# Designing a nanobody against a C-deglycosylation enzyme beta subunit

The target is the C-deglycosylation enzyme beta subunit from Pseudomonadota.

Target sequence: MLPVERVIGEEGLSATGGEMKLAMRLPWYRSLPFSTVEVPSLEIDGEAVDLSGALVEYDGERWPLAENGEKVDTFWFVRDSAFLVLPGKVLDAGSDHSVSLVVNVNPPYIPGMKRVNPQTSTLRVAA

Starting nanobody, numbered sequentially: EVQLLESGGGEVQPGGSLRLSCAASGFTFFVDDFSWYRQAPGKQREWVSTIFGFVPKDYAESVKGRFTISRDNAKNTLYLQMSSLRAEDTAVYYCATNGSDFFDLDVSEDERYWGQGTLVTVKP

Co-folded model of the target and the binder:
Amino acid sequence: MLPVERVIGEEGLSATGGEMKLAMRLPWYRSLPFSTVEVPSLEIDGEAVDLSGALVEYDGERWPLAENGEKVDTFWFVRDSAFLVLPGKVLDAGSDHSVSLVVNVNPPYIPGMKRVNPQTSTLRVAA
Amino acid sequence: EVQLLESGGGEVQPGGSLRLSCAASGFTFFVDDFSWYRQAPGKQREWVSTIFGFVPKDYAESVKGRFTISRDNAKNTLYLQMSSLRAEDTAVYYCATNGSDFFDLDVSEDERYWGQGTLVTVKP
């Protein structure tokens, strides 16, 4: 899979402390600020997940996904995972789920370009 | 002095084909990406396609499957092969680039270099 096609991070899916975390990778060939990134949808087992309360976790910080557009100075490096966090989402450790994640990239140096990057994987919830 | 010069525009019947060229000069390094844009009369300029050095090409949904972008690095020339042309493809077509190599790109900067444009008219 090409780096620009990889959306789900190798850390995969975990559900500890009353929250679900899903690893994400920037599906681009250069580092970009989080303000250029959207997460329009997540499905688990074919069911859409409400992202209105979702957080992004990166480099020891968390912020609401809805505030990504304000993260003009926070760069997502291509070698790093960021995490999509769903507080209150409970999944059983060791269970397998079909996860479909979409991450969009809007490179600001190519105005008007939007690359829609879907990935579907079967992930086991880490203990 | 950096220059981008488009050519190959003209009139064509619906369903026809046309190949646009963009000759690039004045760069002293390998330019990482080039894009085509178009502007129909009375409309905003819109992105059409981008070719990169190391990743897959990308296309606007309205042209996907009908247009092919390519580059000839030996000639420093960018191409847009257009097929199955429709009336809504009528526009002035521009090539553009930020003009940076991989390590010098300021991702907050827009396209810095633009050609003068070449007119494509698809007859009704």
């Amino acid at each position: 899979m090409l780096p620009v096609e990889r959306v789900i991070g190798e850390e995969g899916l975990s559900a500890t402390g009353g929250e679900m975390k899903l690893a994400m990778r920037l599906p681009w060939y250069r580092s970009l600020p989080f303000s250029t990134v959207e997460v329009p949808s997540l499905e688990i087992d074919g069911e859409a997940v409400d992202l209105s309360g979702a957080l992004v976790e990166y480099d020891g910080e968390r912020w609401p996904l809805a505030e990504n557009g304000e993260k003009v100075d926070t760069f997502w490096f291509v070698r790093d995972s960021a995490f999509l966090v769903l507080p209150g989402k409970v999944l059983d450790a060791g269970s397998d789920h079909s996860v479909s994640l979409v991450v969009n990239v809007n490179p600001p140096y190519i105005p008007g370009m939007k690359r829609v990057n879907p990935q579907t994987s079967t992930l086991r919830v880490a203990a | 002095e950096v220059q981008l010069l488009e050519s190959g525009g003209g009139e064509v019947q619906p369903g026809g084909s046309l190949r646009l060229s963009c000759a690039a000069s004045g760069f002293t390094f390998f330019v990482d990406d080039f894009s085509w844009y178009r502007q129909a009369p009375g409309k905003q300029r819109e992105w059409v396609s981008t070719i990169f050095g190391f990743v897959p090409k990308d296309y606007a949904e309205s042209v996907k499957g009908r247009f092919t972008i390519s580059r000839d690095n030996a000639k420093n020339t960018l191409y847009l092969q257009m097929s199955s042309l429709r009336a809504e493809d009528t526009a002035v077509y521009y090539c553009a680039t930020n003009g940076s190599d991989f390590f010098d790109l300021d991702v907050s900067e827009d396209e810095r270099y633009w050609g003068q444009g070449t007119l494509v008219t698809v007859k009704p």

Every structure and outcome here is a computed prediction, not a measurement.

## Step 1

Problem: How should the Phe52Leu, Pro56Tyr variant rank against the starting nanobody?

Solution: Below it in predicted binding. In CDR2, Phe52 nestles against target Trp28, Tyr29, Ile110 and Met113, while Pro56 meets target Leu2. The variant cannot be placed reliably. Leucine may underfill this hydrophobic patch, but either substitution could be responsible.

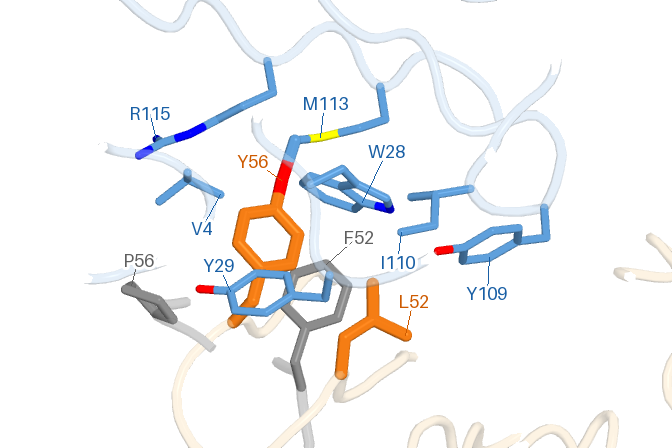
Phe52Leu and Pro56Tyr near target Trp28, Tyr29, Ile110 and Met113, with old side chains gray, new ones orange and target residues blue. These views use one predicted model apiece and draw its polar contacts as dashes; a bond that most other predictions lack is treated as absent in the text.

## Step 2

Problem: Is binding gained or reduced with Asn98Glu and Leu105Phe?

Solution: Gained, as modelled, and this becomes the parent sequence. In CDR3, Asn98 only grazes target Tyr109, and Leu105 target Arg30. Glu98 rests against that tyrosine and forms a salt bridge with the arginine, while Phe105 covers target Arg30, Ser31 and Phe75. Both the complementary charge and the broader side chain may help.

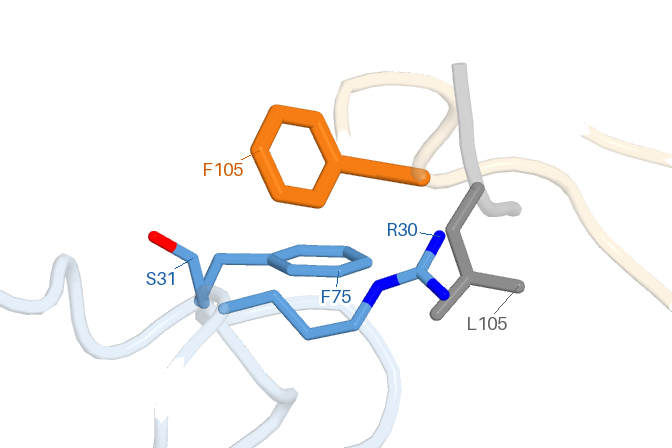
Leu105Phe beside target Arg30, Ser31 and Phe75, with the old binder overlaid on the new pose.

## Step 3

Problem: What does Arg112Asp do to the interaction?

Solution: It tightens the predicted interaction and is kept. Binder Arg112 hydrogen-bonds to the backbone of target Tyr109 and leans on target Pro111; aspartate makes no lasting contact. The benefit may be indirect, as binder Val107 gains contact with target Pro108, and binder Ser108 bonds backbone to backbone with target Tyr109.

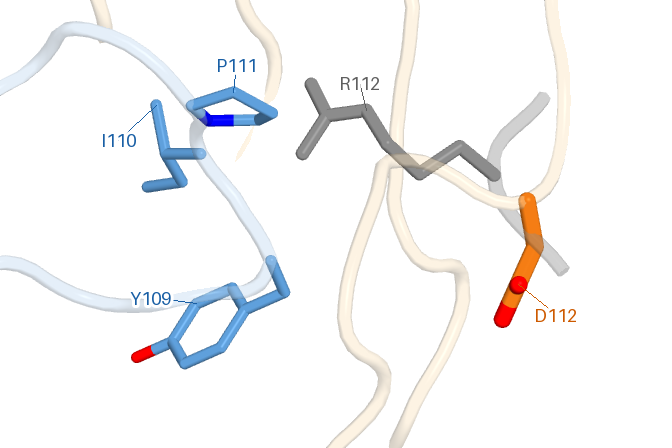
Arg112Asp near target Tyr109, Ile110 and Pro111.

## Step 4

Problem: Where does Pro56Ile with Glu109Ser rank against the parent sequence?

Solution: Far below it in predicted binding. Pro56 makes a backbone hydrogen bond to target Arg115, while Glu109 skims target Pro108 and Pro111. No dependable complex emerges, perhaps because proline's rigidity helps shape CDR2, though neither substitution is tested alone.

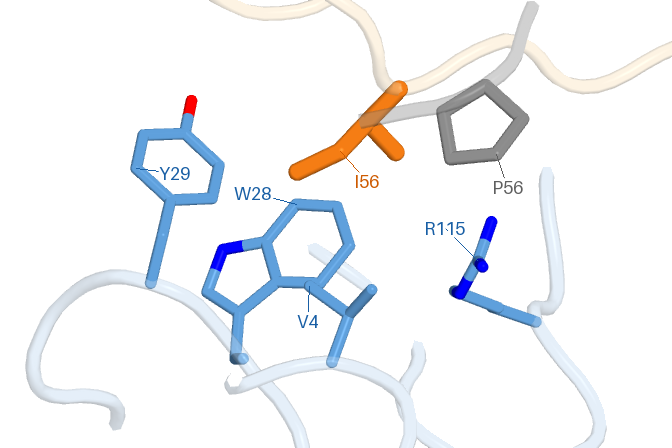
Pro56Ile near target Val4, Trp28, Tyr29 and Arg115.

## Step 5

Problem: Do Asp104Ser and Ser108Glu raise or reduce binding?

Solution: They reduce predicted binding. Position 104 still hydrogen-bonds to target Arg30, and position 108 keeps its backbone bond with target Tyr109, so the contacts do not readily explain the decline.

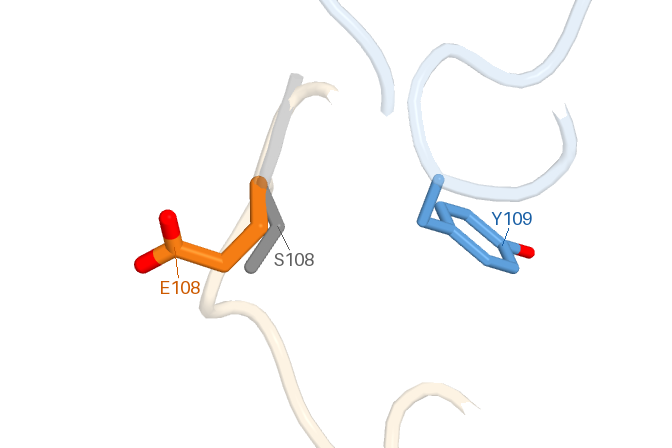
Ser108Glu beside target Tyr109.

## Step 6

Problem: What happens to the interaction with Asp33Asn and Ser108Arg?

Solution: Nothing notable; the predicted interaction holds, and the parent sequence stays. Either residue at 33 only brushes target Tyr29, Tyr109 and Ile110. Arg108 retains the bond with target Tyr109, which uses only backbone atoms.

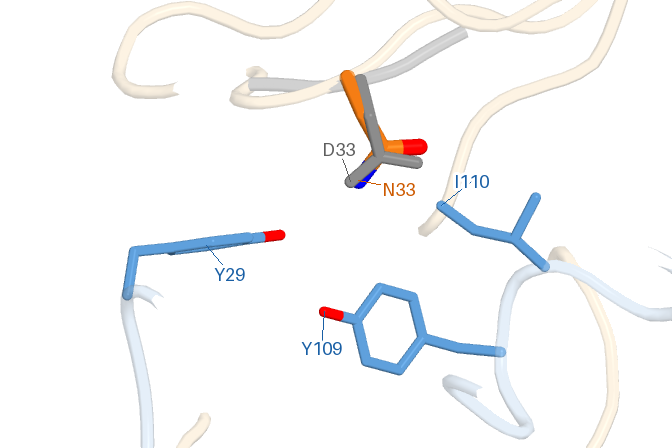
Asp33Asn near target Tyr29, Tyr109 and Ile110.

## Step 7

Problem: How should Asp33Tyr with Ser35Leu rank against the parent sequence?

Solution: Far below it, by prediction. Both original CDR1 residues lightly touch target Ile110, and the variant's placement is uncertain. Larger side chains may crowd this part of the interface.

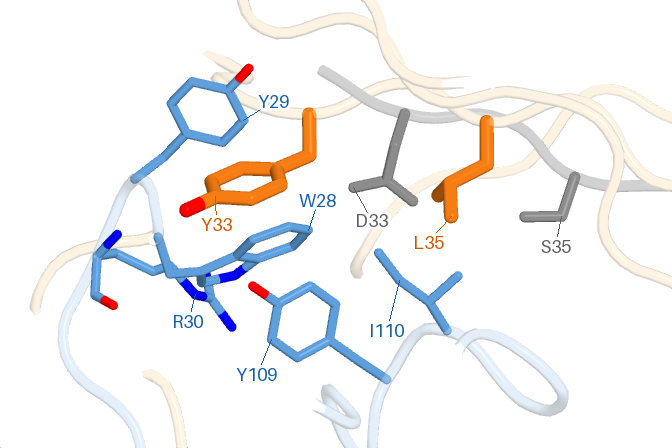
Asp33Tyr and Ser35Leu near target Tyr29, Tyr109 and Ile110.

## Step 8

Problem: Is binding gained or reduced with Val107Asp and Glu111Tyr?

Solution: Greatly reduced, as computed, with no convincing bound arrangement. Val107 sits among target Leu32, Phe75, Pro108 and Tyr109, a largely nonpolar setting that probably disfavors a charge. Glu111 only grazes target residues 109 to 111, but its replacement could also contribute.

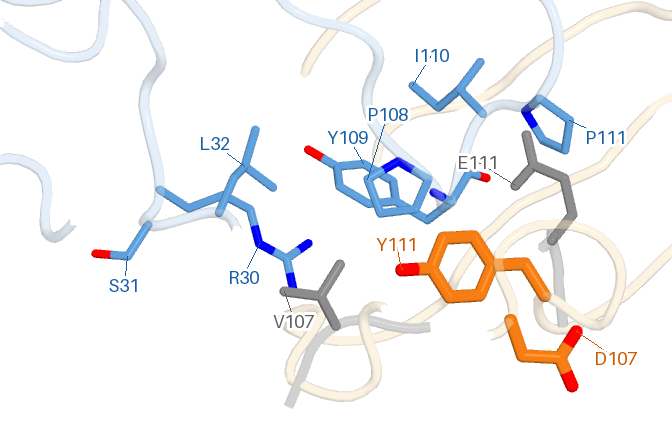
Val107Asp and Glu111Tyr overlaid on the earlier pose, near target Leu32, Pro108, Tyr109 and Pro111.

## Step 9

Problem: What do Phe105Ser and Glu111Tyr do to the interaction?

Solution: They loosen the predicted interaction sharply, leaving the binding position unresolved. In the current parent sequence, Phe105 has no persistent target contact and Glu111 only marginal ones, so contacts do not account for the loss.

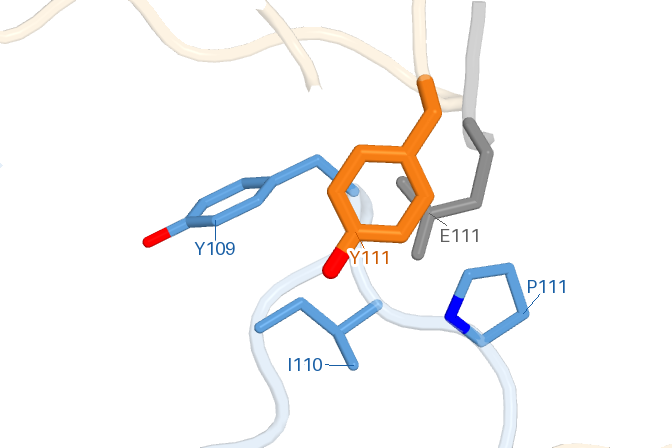
Glu111Tyr beside target Tyr109, Ile110 and Pro111.

## Step 10

Problem: Where does Val55Gly with Glu111Tyr rank against the parent sequence?

Solution: Far below it in modelled binding, without a trustworthy placement. Glycine removes the side chain that meets target Val4 and Tyr29. Yet steps 8 to 10 all share Glu111Tyr, which casts suspicion on the tyrosine without isolating it.

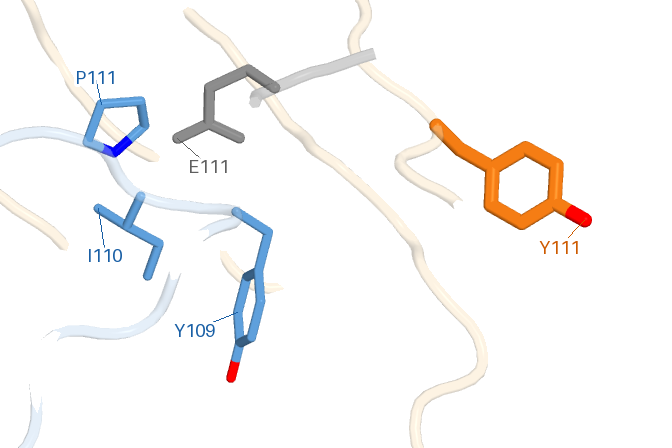
Glu111Tyr overlaid on the earlier pose, near target Tyr109, Ile110 and Pro111.

## Step 11

Problem: Is binding gained or reduced with Asp58Phe?

Solution: Predicted binding is greatly reduced. Asp58 forms a salt bridge with target Arg115, which phenylalanine cannot supply, and no reliable complex results. As the substitution stands alone, it points to that charge pair as an anchor.

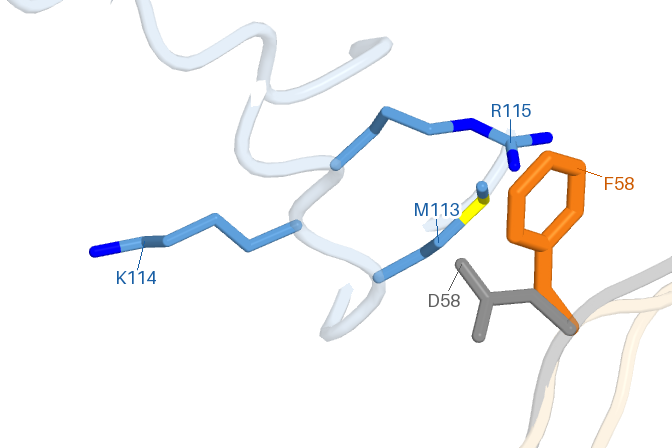
Asp58Phe overlaid on the earlier pose, near target Met113, Lys114 and Arg115.

## Step 12

Problem: How do Asp32Phe and Asp104Ile affect the interaction?

Solution: They loosen it severely, by prediction. Asp32 hydrogen-bonds to target Tyr29, and Asp104 makes a backbone hydrogen bond to target Arg30. The variant's geometry is uncertain, but losing two acids near that arginine plausibly hurts.

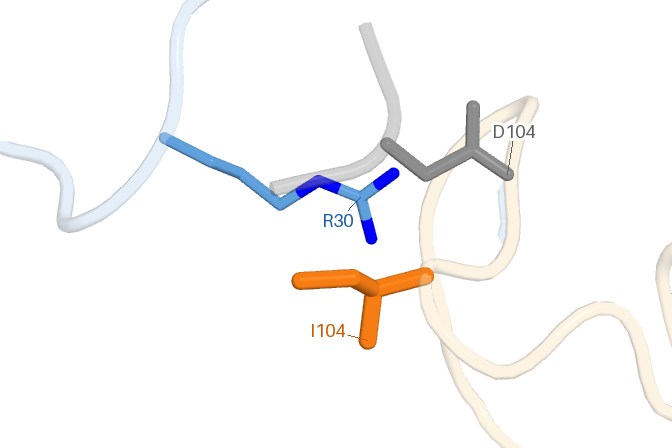
Asp104Ile overlaid on the earlier pose, beside target Arg30.

## Step 13

Problem: How should Asp33Ser with Gly53Val rank against the parent sequence?

Solution: Above it in predicted binding, and both are carried forward. Ser33 touches the target as lightly as aspartate does, and neither residue at 53 engages it steadily. Elsewhere, binder Asp32 gains packing against target Tyr29 and a salt bridge with target Arg30, while framework Trp47 reaches target Ile110. The pair may help by repositioning neighbors.

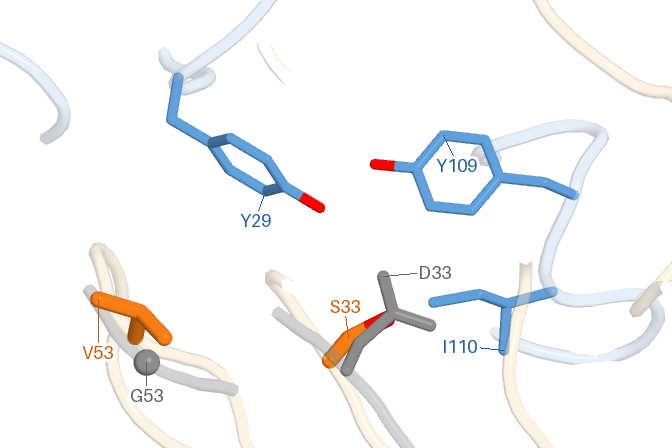
Asp33Ser and Gly53Val with target Tyr29, Tyr109 and Ile110.

## Step 14

Problem: Do Asp32Glu and Phe52Leu raise or reduce binding?

Solution: They reduce computed binding. Glu32 keeps the salt bridge with target Arg30 but loses the hydrogen bond to target Tyr29. Leu52 still meets target Trp28 and Tyr29, but no longer Ile110 or Met113. Either loss could matter; the latter fits the suggestion from step 1.

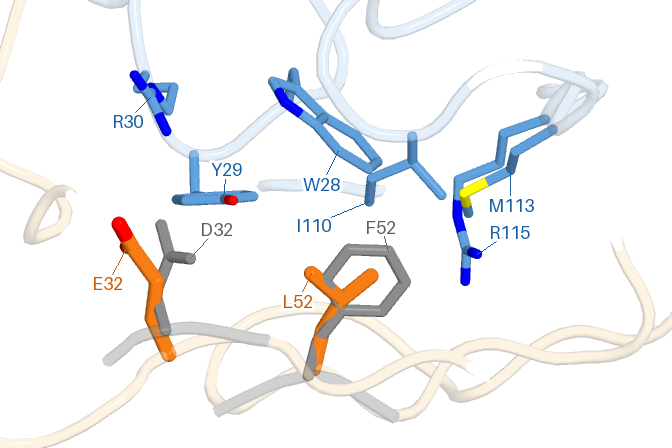
Phe52Leu and Asp32Glu near target Trp28, Tyr29, Arg30, Ile110 and Met113.

## Step 15

Problem: What does Asp58Phe do to the interaction in the updated parent sequence?

Solution: It again loosens the predicted interaction greatly. The ring lies against target Trp28, Met113 and Arg115, but the salt bridge disappears, as does binder Pro56's backbone bond to that arginine. Added packing apparently cannot compensate.

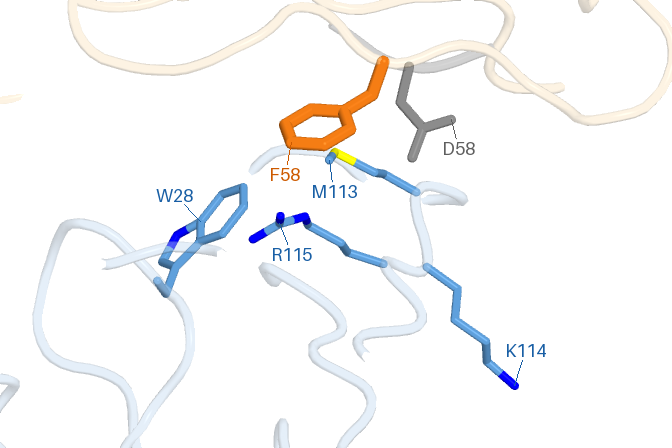
Asp58Phe among target Trp28, Met113, Lys114 and Arg115.

## Step 16

Problem: Where does Phe54Pro rank against the parent sequence?

Solution: Far below it in predicted binding. Phe54 rests on target Tyr29, whereas proline finds no steady partner. Binder Val55 also loses target Val4 and Trp28, suggesting that proline both removes an aromatic contact and distorts CDR2.

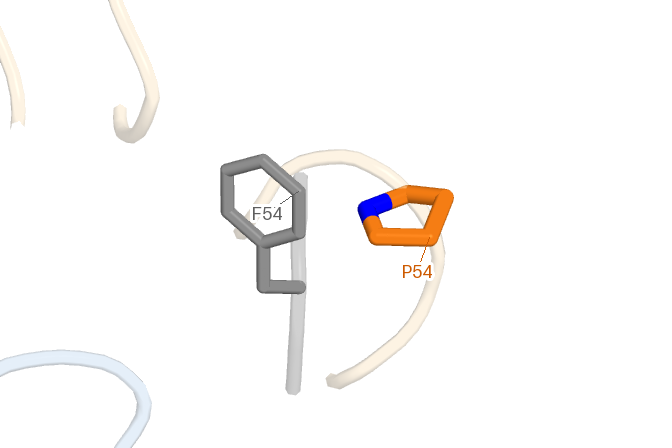
Phe54Pro with the old binder overlaid on the new pose and no target residue near enough to draw.

## What this target wants

The best design comes from step 13. It carries Asp33Ser, Gly53Val, Asn98Glu, Leu105Phe and Arg112Asp, and its predicted binding is far better than the start's, with moderate confidence in the interface.

Final sequence: EVQLLESGGGEVQPGGSLRLSCAASGFTFFVDSFSWYRQAPGKQREWVSTIFVFVPKDYAESVKGRFTISRDNAKNTLYLQMSSLRAEDTAVYYCATEGSDFFDFDVSEDEDYWGQGTLVTVKP

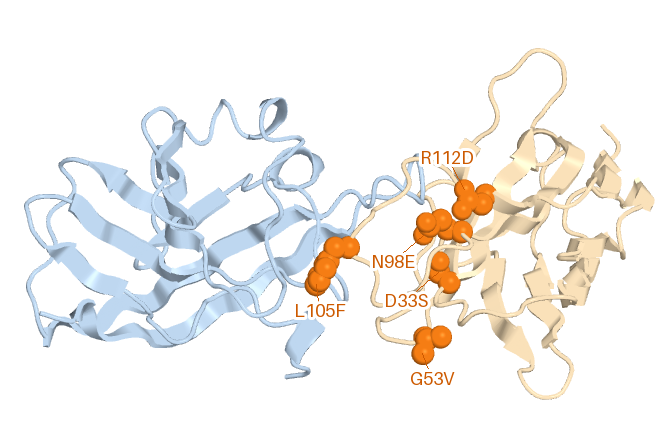
The final complex, with the target pale blue, the binder pale orange and substituted side chains as orange spheres.

The predictions favor acids facing the target's arginines: binder Asp58 at target Arg115, and binder Asp32 and Glu98 at target Arg30. They also favor an aromatic and nonpolar surface, made of binder Trp47, Phe52, Phe54 and Val55, over target Trp28, Tyr29, Ile110 and Met113. In CDR3, the preferred arrangement puts Phe105 against target Ser31 and Phe77, nonpolar Val107 against target Leu32, Pro108 and Tyr109, and the binder's Ser108 backbone alongside that tyrosine.

Single substitutions give the clearest support, favoring binder Asp58, Phe54 and Asp112. Paired substitutions argue more tentatively against shrinking binder Phe52 or Val55, replacing Pro56, charging Val107, adding bulk at 33 and 35, or placing tyrosine at 111.